Editing a minibinder against a bacterial UspA domain

The starting design was a 63-residue minibinder that lay along a strand of its target, a bacterial UspA domain-containing protein. Every structure and every effect on binding described here was computed, not measured.

Target: MEKRRCTMKVLLAIDDSTCSSSAVESLIKQSRPAETEVLVLHAIESGKLMPISYSYGMGPIFPQDYTAIVQQWRSEGEALAARAVQRLEAAGFKVSSQVEEGDARDVILNCAQSWHPDLILMGSHGRKGLDRFMLGSVSEAITRHAPCSVEVVRTPAVAA

Starting design: PEYPAQYITIDGIEVEIVRPYYDDDDPMISVDVRDENGNVVYRVYYRYNDDDDLIIRIEKVAQ

Co-folded model of the target and the binder:
Amino acid sequence: MEKRRCTMKVLLAIDDSTCSSSAVESLIKQSRPAETEVLVLHAIESGKLMPISYSYGMGPIFPQDYTAIVQQWRSEGEALAARAVQRLEAAGFKVSSQVEEGDARDVILNCAQSWHPDLILMGSHGRKGLDRFMLGSVSEAITRHAPCSVEVVRTPAVAA
Amino acid sequence: PEYPAQYITIDGIEVEIVRPYYDDDDPMISVDVRDENGNVVYRVYYRYNDDDDLIIRIEKVAQ
């Protein structure tokens, strides 16, 4: 009987949703801290800022306003990641974090290709207010291209 | 019902996620996801936990 690796590596991709909070709690419930290393990853989707328009009659958006917005998003993302790290460290896990700019799919896949997790874990819905209950767009892309298993945690919809 | 049927899309293939209304000890349910030729390309395992979160694990099947 071959002994498996002593440390399982989990890439935990989070945003500020309740689904991400549920993913953190699911990891704590299902994993042995002494046998698990966690990398908390948050993507700052700066590409969602409206591109500067150079069309006739419209001036450019000032570059410092764009930079300040991205810096604010980075600060908020770092705080979000720090809270997740604190929760997981309190549960006994070995934890680190990264906050990266870019499309969430690319950020997660690039990190998986460099860090080589055994599991990518995420909440199913990353943004408040887009309630199509689609378990799909980011996690479908990650599932198609990830080098490892993908686990998705979704909080229930409000019952009637 | 609290948890209507949901769908996930994996590689363009839609998978229906269903929970029985008459709760059986939160079973692990497995579903094979097949391509147009009938080959299993993914195996999907899902369950609901004690907080009624839906937990879905997706594994690629080596061909």
């Amino acid at each position: 009987m071959e002994k498996r690796r002593c440390t399982m590596k989990v890439l935990l991709a989070i945003d500020d949703s309740t689904c991400s909070s549920s993913a953190v709690e699911s990891l704590i419930k299902q994993s042995r801290p002494a046998e698990t290393e966690v990398l908390v990853l948050h993507a700052i989707e700066s590409g969602k800022l409206m591109p500067i328009s150079y069309s006739y009659g419209m001036g450019p958006i000032f570059p410092q306003d764009y930079t300040a917005i991205v810096q604010q998003w980075r600060s908020e993302g770092e705080a979000l990641a720090a809270r997740a790290v604190q929760r997981l460290e309190a549960a006994g896990f070995k934890v680190s974090s990264q906050v990266e700019e870019g499309d969430a799919r690319d950020v997660i896949l690039n990190c998986a290709q460099s860090w080589h997790p055994d599991l990518i874990l995420m909440g199913s819905h990353g943004r408040k207010g887009l309630d199509r209950f689609m378990l799909g767009s980011v996690s479908e892309a990650i599932t198609r291209h990830a080098p490892c298993s993908v686990e998705v945690v979704r909080t229930p919809a409000v019952a009637a | 019902p609290e948890y209507p049927a949901q769908y996930i899309t994996i590689d363009g293939i839609e998978v229906e996620i269903v929970r029985p209304y008459y709760d059986d000890d939160d079973p692990m349910i497995s579903v094979d996801v097949r391509d147009e030729n009938g080959n299993v390309v993914y195996r999907v395992y899902y369950r609901y936990n004690d907080d009624d979160d839906l937990i879905i694990r997706i594994e690629k099947v080596a061909q």

The binder's fifth strand paired with the target, L54, I56 and I58 making backbone hydrogen bonds to target R154, V152 and V150. Binder D53, I55, R57 and I58 packed against the target, while K60 hydrogen-bonded to the backbone of target R144. Binder D11, D51 and R57 formed salt bridges with target R144, K29 and E151, respectively, and I8, on the first strand, rested on target L135. Every edit was to the binder, and the starting design served as the first running best.

Step 1 made D11→N, L54→N and I55→S, which together were predicted to weaken binding greatly. No reliable pose emerged. The edits removed the charge that paired with target R144, the branched side chain covering target E151 and V153, and a hydrophobic residue in the pairing strand. Any of these losses could have mattered.

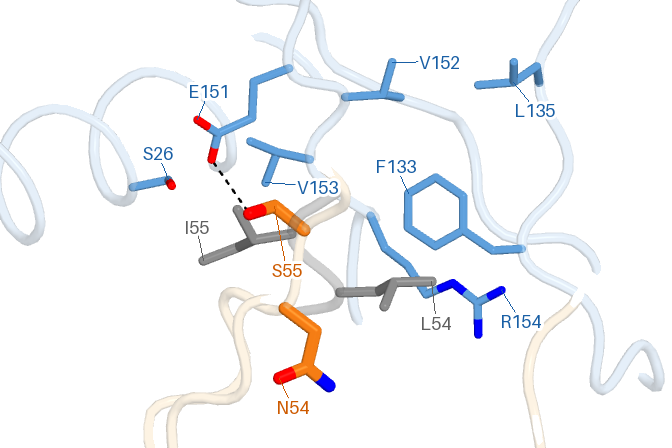
Binder I55→S and L54→N near target E151, V153 and R154, with old side chains gray, new ones orange and target residues blue. Here and below, any dashes link polar atoms that lie close in one sampled model; the text follows the consensus of the predictions, so the two can differ.

Step 2 tried T9→I, D25→P and V33→A, and the result was expected to enhance affinity. T9 had only grazed target E140, whereas I9 packed on target M134 and made a backbone hydrogen bond with F133. Binder Y7 gained a backbone bond to target D131, and D53 a hydrogen bond to T155, though D11 now sat near the like-charged target E140. Positions 25 and 33 made no lasting contact. Isoleucine suits both a strand and a methionine neighbour, so it was the likeliest contributor, although it was not tested alone. This became the running best.

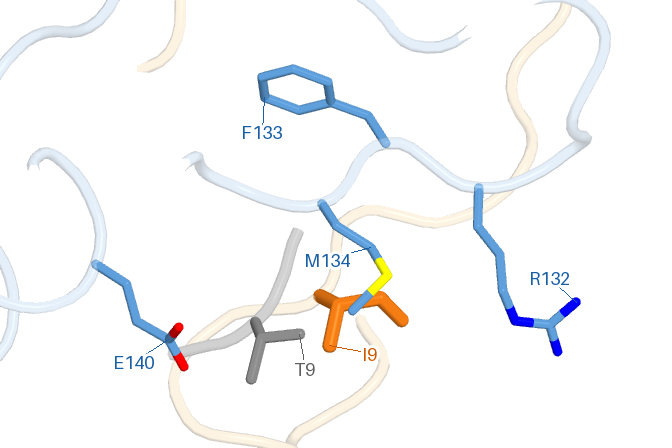
Binder T9→I beside target F133, M134 and E140.

Step 3 paired I9→F with I55→E and was predicted to destabilize the complex. F9 packed on target R132 and M134 but lost the backbone bond to F133. E55 kept contact with target V153 and hydrogen-bonded to S26, yet put a negative charge beside target E151. Repulsion and poorer backbone pairing plausibly outweighed the gains, and the running best stood.

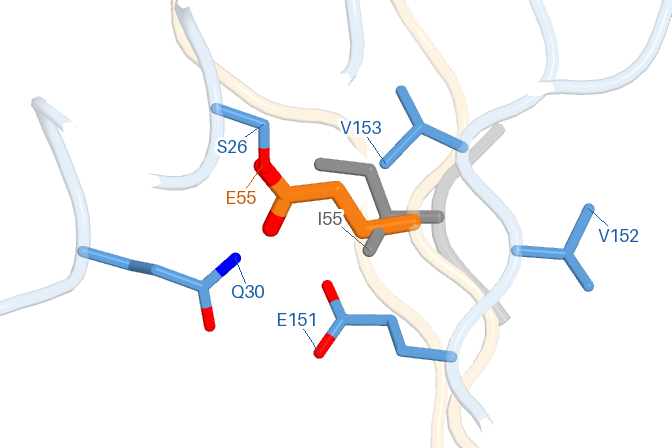
Binder I55→E among target S26, E151 and V153.

With D52→G and D53→N in step 4, predicted affinity was essentially unchanged. Position 52 only brushed target P156 either way. N53 gave up the aspartate's packing on target V153 and its bond to T155, while binder A5 and Y7 gained packing on the target's D131–F133 stretch and I8 lost it. These shifts may have cancelled out, and the pair was not kept.

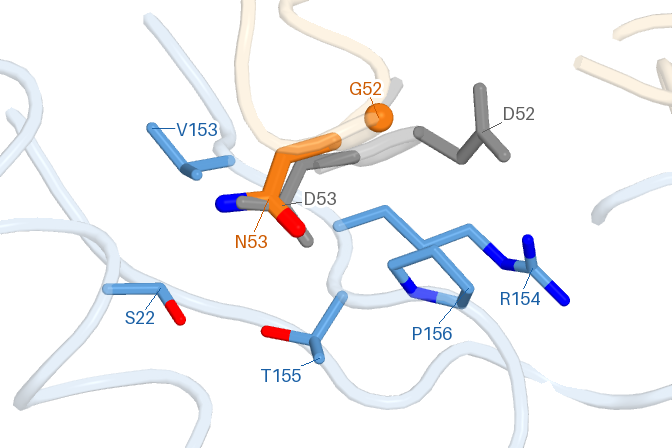
Binder D53→N and D52→G near target V153, T155 and P156.

In step 5, E2→L and Q6→V were expected to reduce affinity. Position 2 stayed clear of the target. Q6 had skimmed target D131, and V6 packed on F133, but binder Y7 and I9 lost their backbone bonds to D131 and F133, respectively. A new hydrophobic contact seemed poor compensation for that pairing. Both edits were dropped.

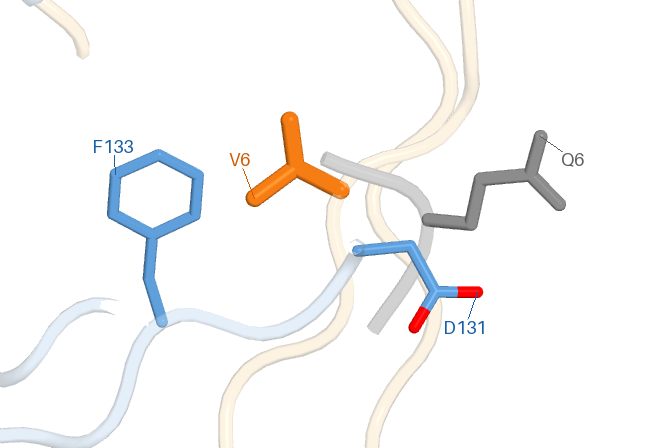
Binder Q6→V beside target D131 and F133.

Step 6 introduced E2→Q and D11→E, with a predicted weakening of binding. Position 2 again made no lasting contact. The longer E11 kept the salt bridge to target R144 and added a bond from its backbone to E140, but it also pressed against that acidic residue. Binder I8, D53 and R57 lost contacts with target F133, T155 and L119, suggesting that the extra length disturbed the wider fit. The running best was retained.

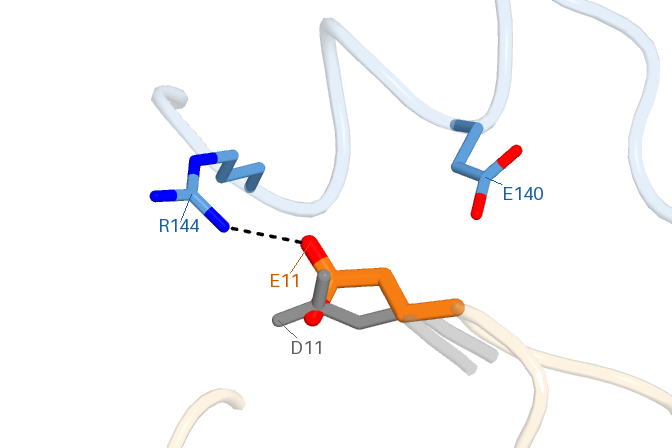
Binder D11→E with target E140 and R144.

Step 7 combined D52→M, L54→W and R57→D, and was predicted to destabilize the complex severely. The variant had no dependable placement. R57 had packed on target L119 and paired with E151, so an aspartate there would probably trade attraction for repulsion. The bulkier residues at 52 and 54 may also have disrupted the strand. None was carried forward.

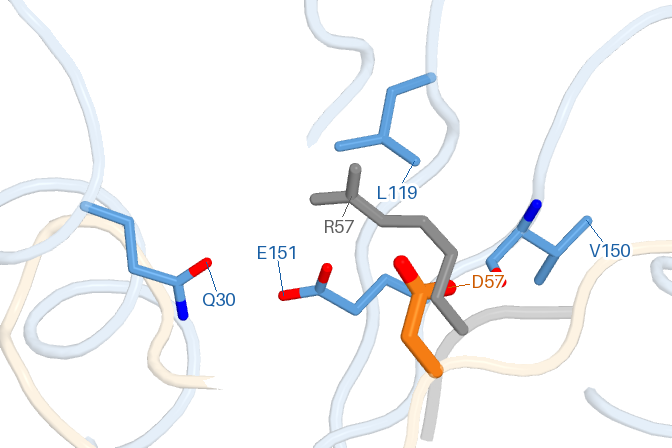
Binder R57→D, overlaid on the earlier design's pose, near target L119 and E151.

Y7→G, D53→P and I56→T made up step 8, for which affinity was expected to fall sharply. The binder's position became uncertain. Y7 had packed on target R132 and paired with D131 and F133, while I56 had packed on F133 and paired with V152. Glycine loosens a strand, threonine offers less hydrophobic surface, and proline at 53 would restrict the backbone beside target V153. Both contacting strands may have suffered, and the set was discarded.

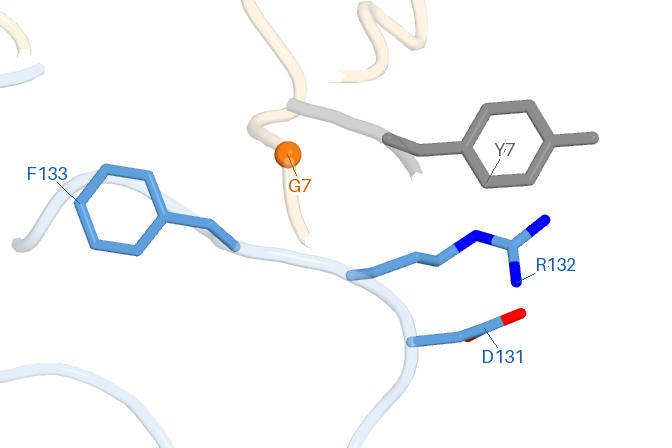
Binder Y7→G, overlaid on the earlier design's pose, beside target D131, R132 and F133.

Step 9 brought E2→L, Y3→A and K60→E, and a large predicted weakening of binding. No trustworthy pose was found. Of the original residues, only K60 had held a steady contact, its hydrogen bond to the backbone of target R144. Glutamate cannot donate that bond as lysine can, although effects from the other edits could not be excluded. The running best stayed.

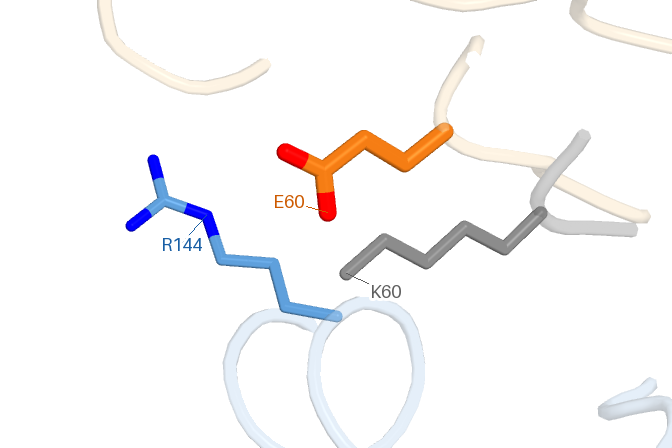
Binder K60→E near target R144.

Step 10 tested I9→D with R47→L, a pair expected to reduce affinity. D9 lost the packing on target M134 and the backbone bond to F133, and merely grazed L135. L47 lost the arginine's faint contact with target Q30. Binder I8 gained packing on L135, but Y7 slipped off R132. A small charged side chain appeared ill suited to this hydrophobic stretch, and neither edit was kept.

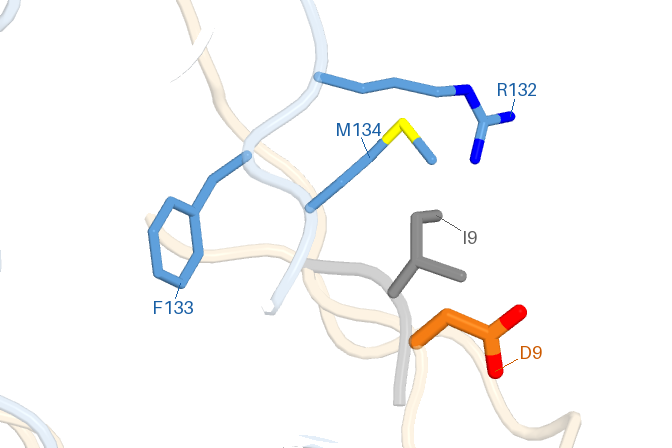
Binder I9→D beside target R132, F133 and M134.

In step 11, L54→H and I56→V were predicted to destabilize the complex substantially. The model could not place the binder reliably. Both positions had paired with the target through their backbones, which the new residues could in principle still do. Side chains therefore probably mattered too: histidine is more polar than leucine, and valine has less reach toward target F133. The pair was set aside.

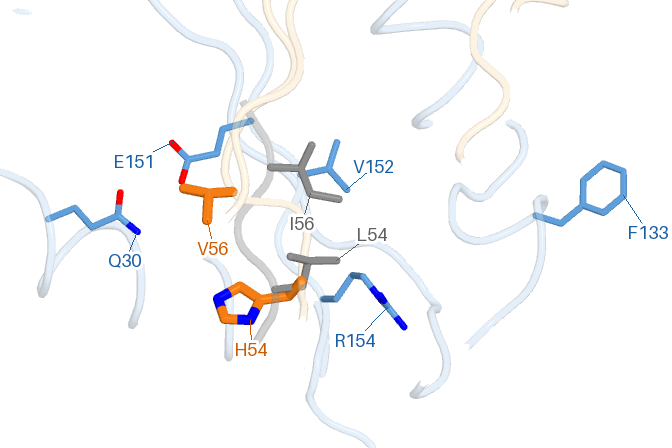
Binder I56→V and L54→H near target F133, V152 and R154.

Step 12 made A5→K, D53→E and R57→K, and predicted binding weakened. Position 5 still only brushed target D131. E53 hydrogen-bonded to target S22 instead of T155 and packed on V153 and P156. K57 rested on target S149, losing both the salt bridge to E151 and the packing on L119, while contacts around F133 rearranged. Keeping the positive charge apparently did not replace arginine's reach and shape. The running best held.

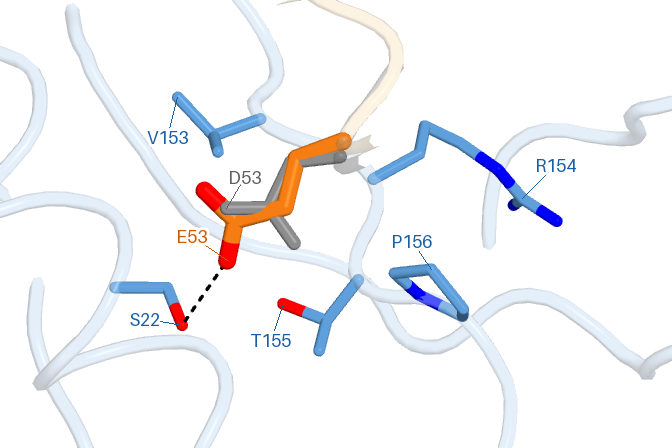
Binder D53→E among target S22, V153, T155 and P156.

Step 13 applied Y42→W, R47→T and R57→A, which were expected to reduce affinity greatly. No convincing complex resulted. Alanine could supply neither of R57's roles against target L119 and E151. Tryptophan also added bulk where Y42 had packed on target T143, and threonine shortened a side chain that had just reached Q30. The causes could not be separated, and all three edits were dropped.

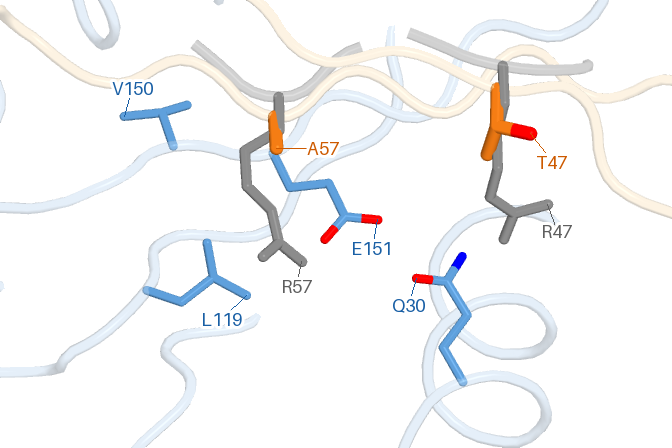
Binder R57→A and R47→T near target Q30, L119 and E151.

For L54→Q and I58→S in step 14, the prediction was a much less stable complex. The pose was left unresolved. L54 had paired with target R154, and I58 had paired with V150 while packing on T143. Polar replacements probably stripped hydrophobic support from both ends of the pairing strand. The running best was unchanged.

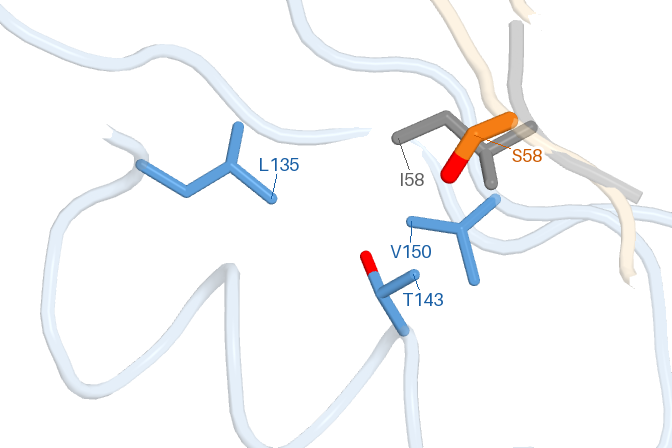
Binder I58→S, overlaid on the earlier design's pose, near target L135, T143 and V150.

Step 15 joined I8→V with D53→N and was predicted to strengthen binding. I8 had packed on target F133, and the smaller V8 contacted both F133 and L135. N53 kept the packing on target V153 but lost the bond to T155, and binder E14 gained packing on R132. Since D53→N had brought no net predicted gain in step 4, a closer fit around V8 was an appealing explanation, though valine was never isolated. Both edits entered the running best.

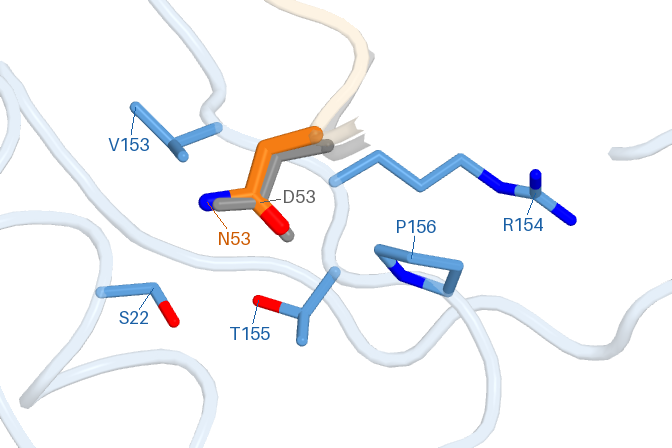
Binder D53→N near target V153 and T155.

Step 16 tried E14→A, Y42→L and E59→I, with a steep expected reduction in affinity. There was no credible pose to inspect. E14 had packed against target R132 and formed a salt bridge with it, which alanine could not reproduce. Y42 lost the ring that had lain on target T143, while E59 had only skimmed S149. The first two losses seemed the likelier causes, and the edits were not kept.

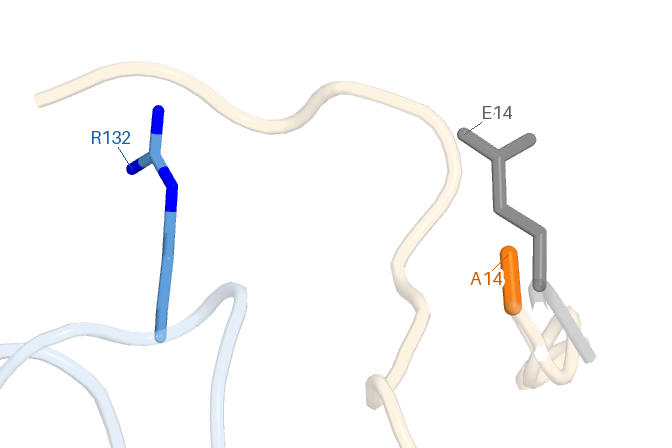
Binder E14→A beside target R132.

In step 17, I10→R and I56→K were predicted to weaken binding drastically. The binder found no well-defined position. I10 had lightly contacted target L135, E140 and T143, and I56 had packed on F133. Long, charged side chains would probably be costly to bury in these surroundings. The running best remained in place.

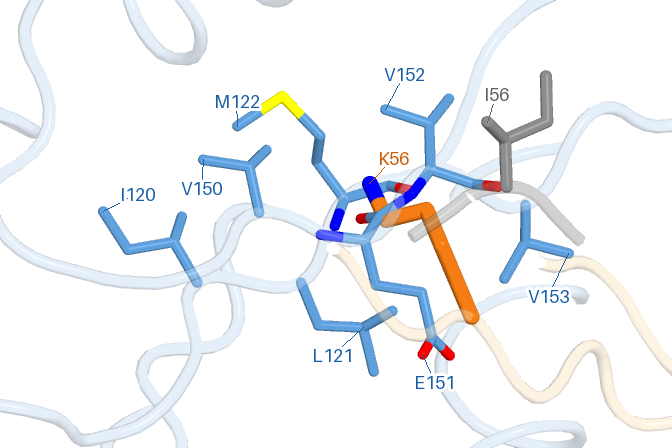
Binder I56→K, overlaid on the earlier design's pose, near target L121, V150 and V152.

Step 18 made A5→T and D23→S, which were predicted to stabilize the complex. Position 5 grazed target D131 before and after, position 23 made no lasting contact, and binder L54 lost some packing on target R154. The contacts did not explain the result. This variant became the running best.

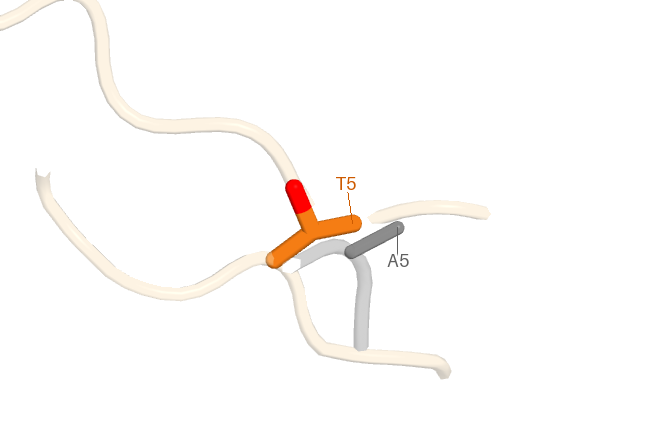
Binder A5→T, with no target residue close enough to be drawn.

That design was the best overall, with a confidently modelled interface and a predicted affinity far above that of the start. It carried A5→T, I8→V, T9→I, D23→S, D25→P, V33→A and D53→N.

Final design: PEYPTQYVIIDGIEVEIVRPYYSDPDPMISVDARDENGNVVYRVYYRYNDDDNLIIRIEKVAQ

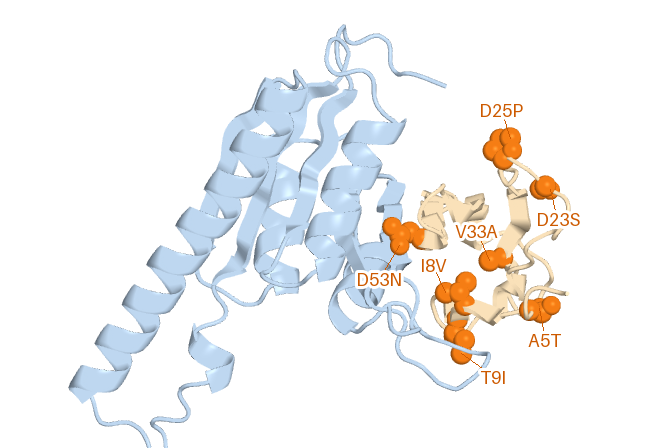
The whole final complex, with the target pale blue, the binder pale orange and side chains that differ from the start shown as orange spheres.

Although edits were always tested in groups, the predictions favored a binder that paired its backbone with the target in two places. Along target V150–R154, they favored hydrophobic L54, I55, I56 and I58, with R57 reaching both target L119 and E151. Along target D131–L135, they favored aromatic Y7, compact V8 and branched, hydrophobic I9, with the backbones of 7 and 9 hydrogen-bonded to the loop.

Around these strands, the favored design kept acidic E14 and D51 opposite target R132 and K29, a short aspartate at 11 near E140, Y42 on T143, and K60 as a donor to the backbone of R144. Position 53 accommodated aspartate or asparagine. The predictions argued against polar or charged replacements for the hydrophobic strand residues, acids facing target E151, any of the tested substitutes for R57, and new packing gained at the expense of backbone pairing.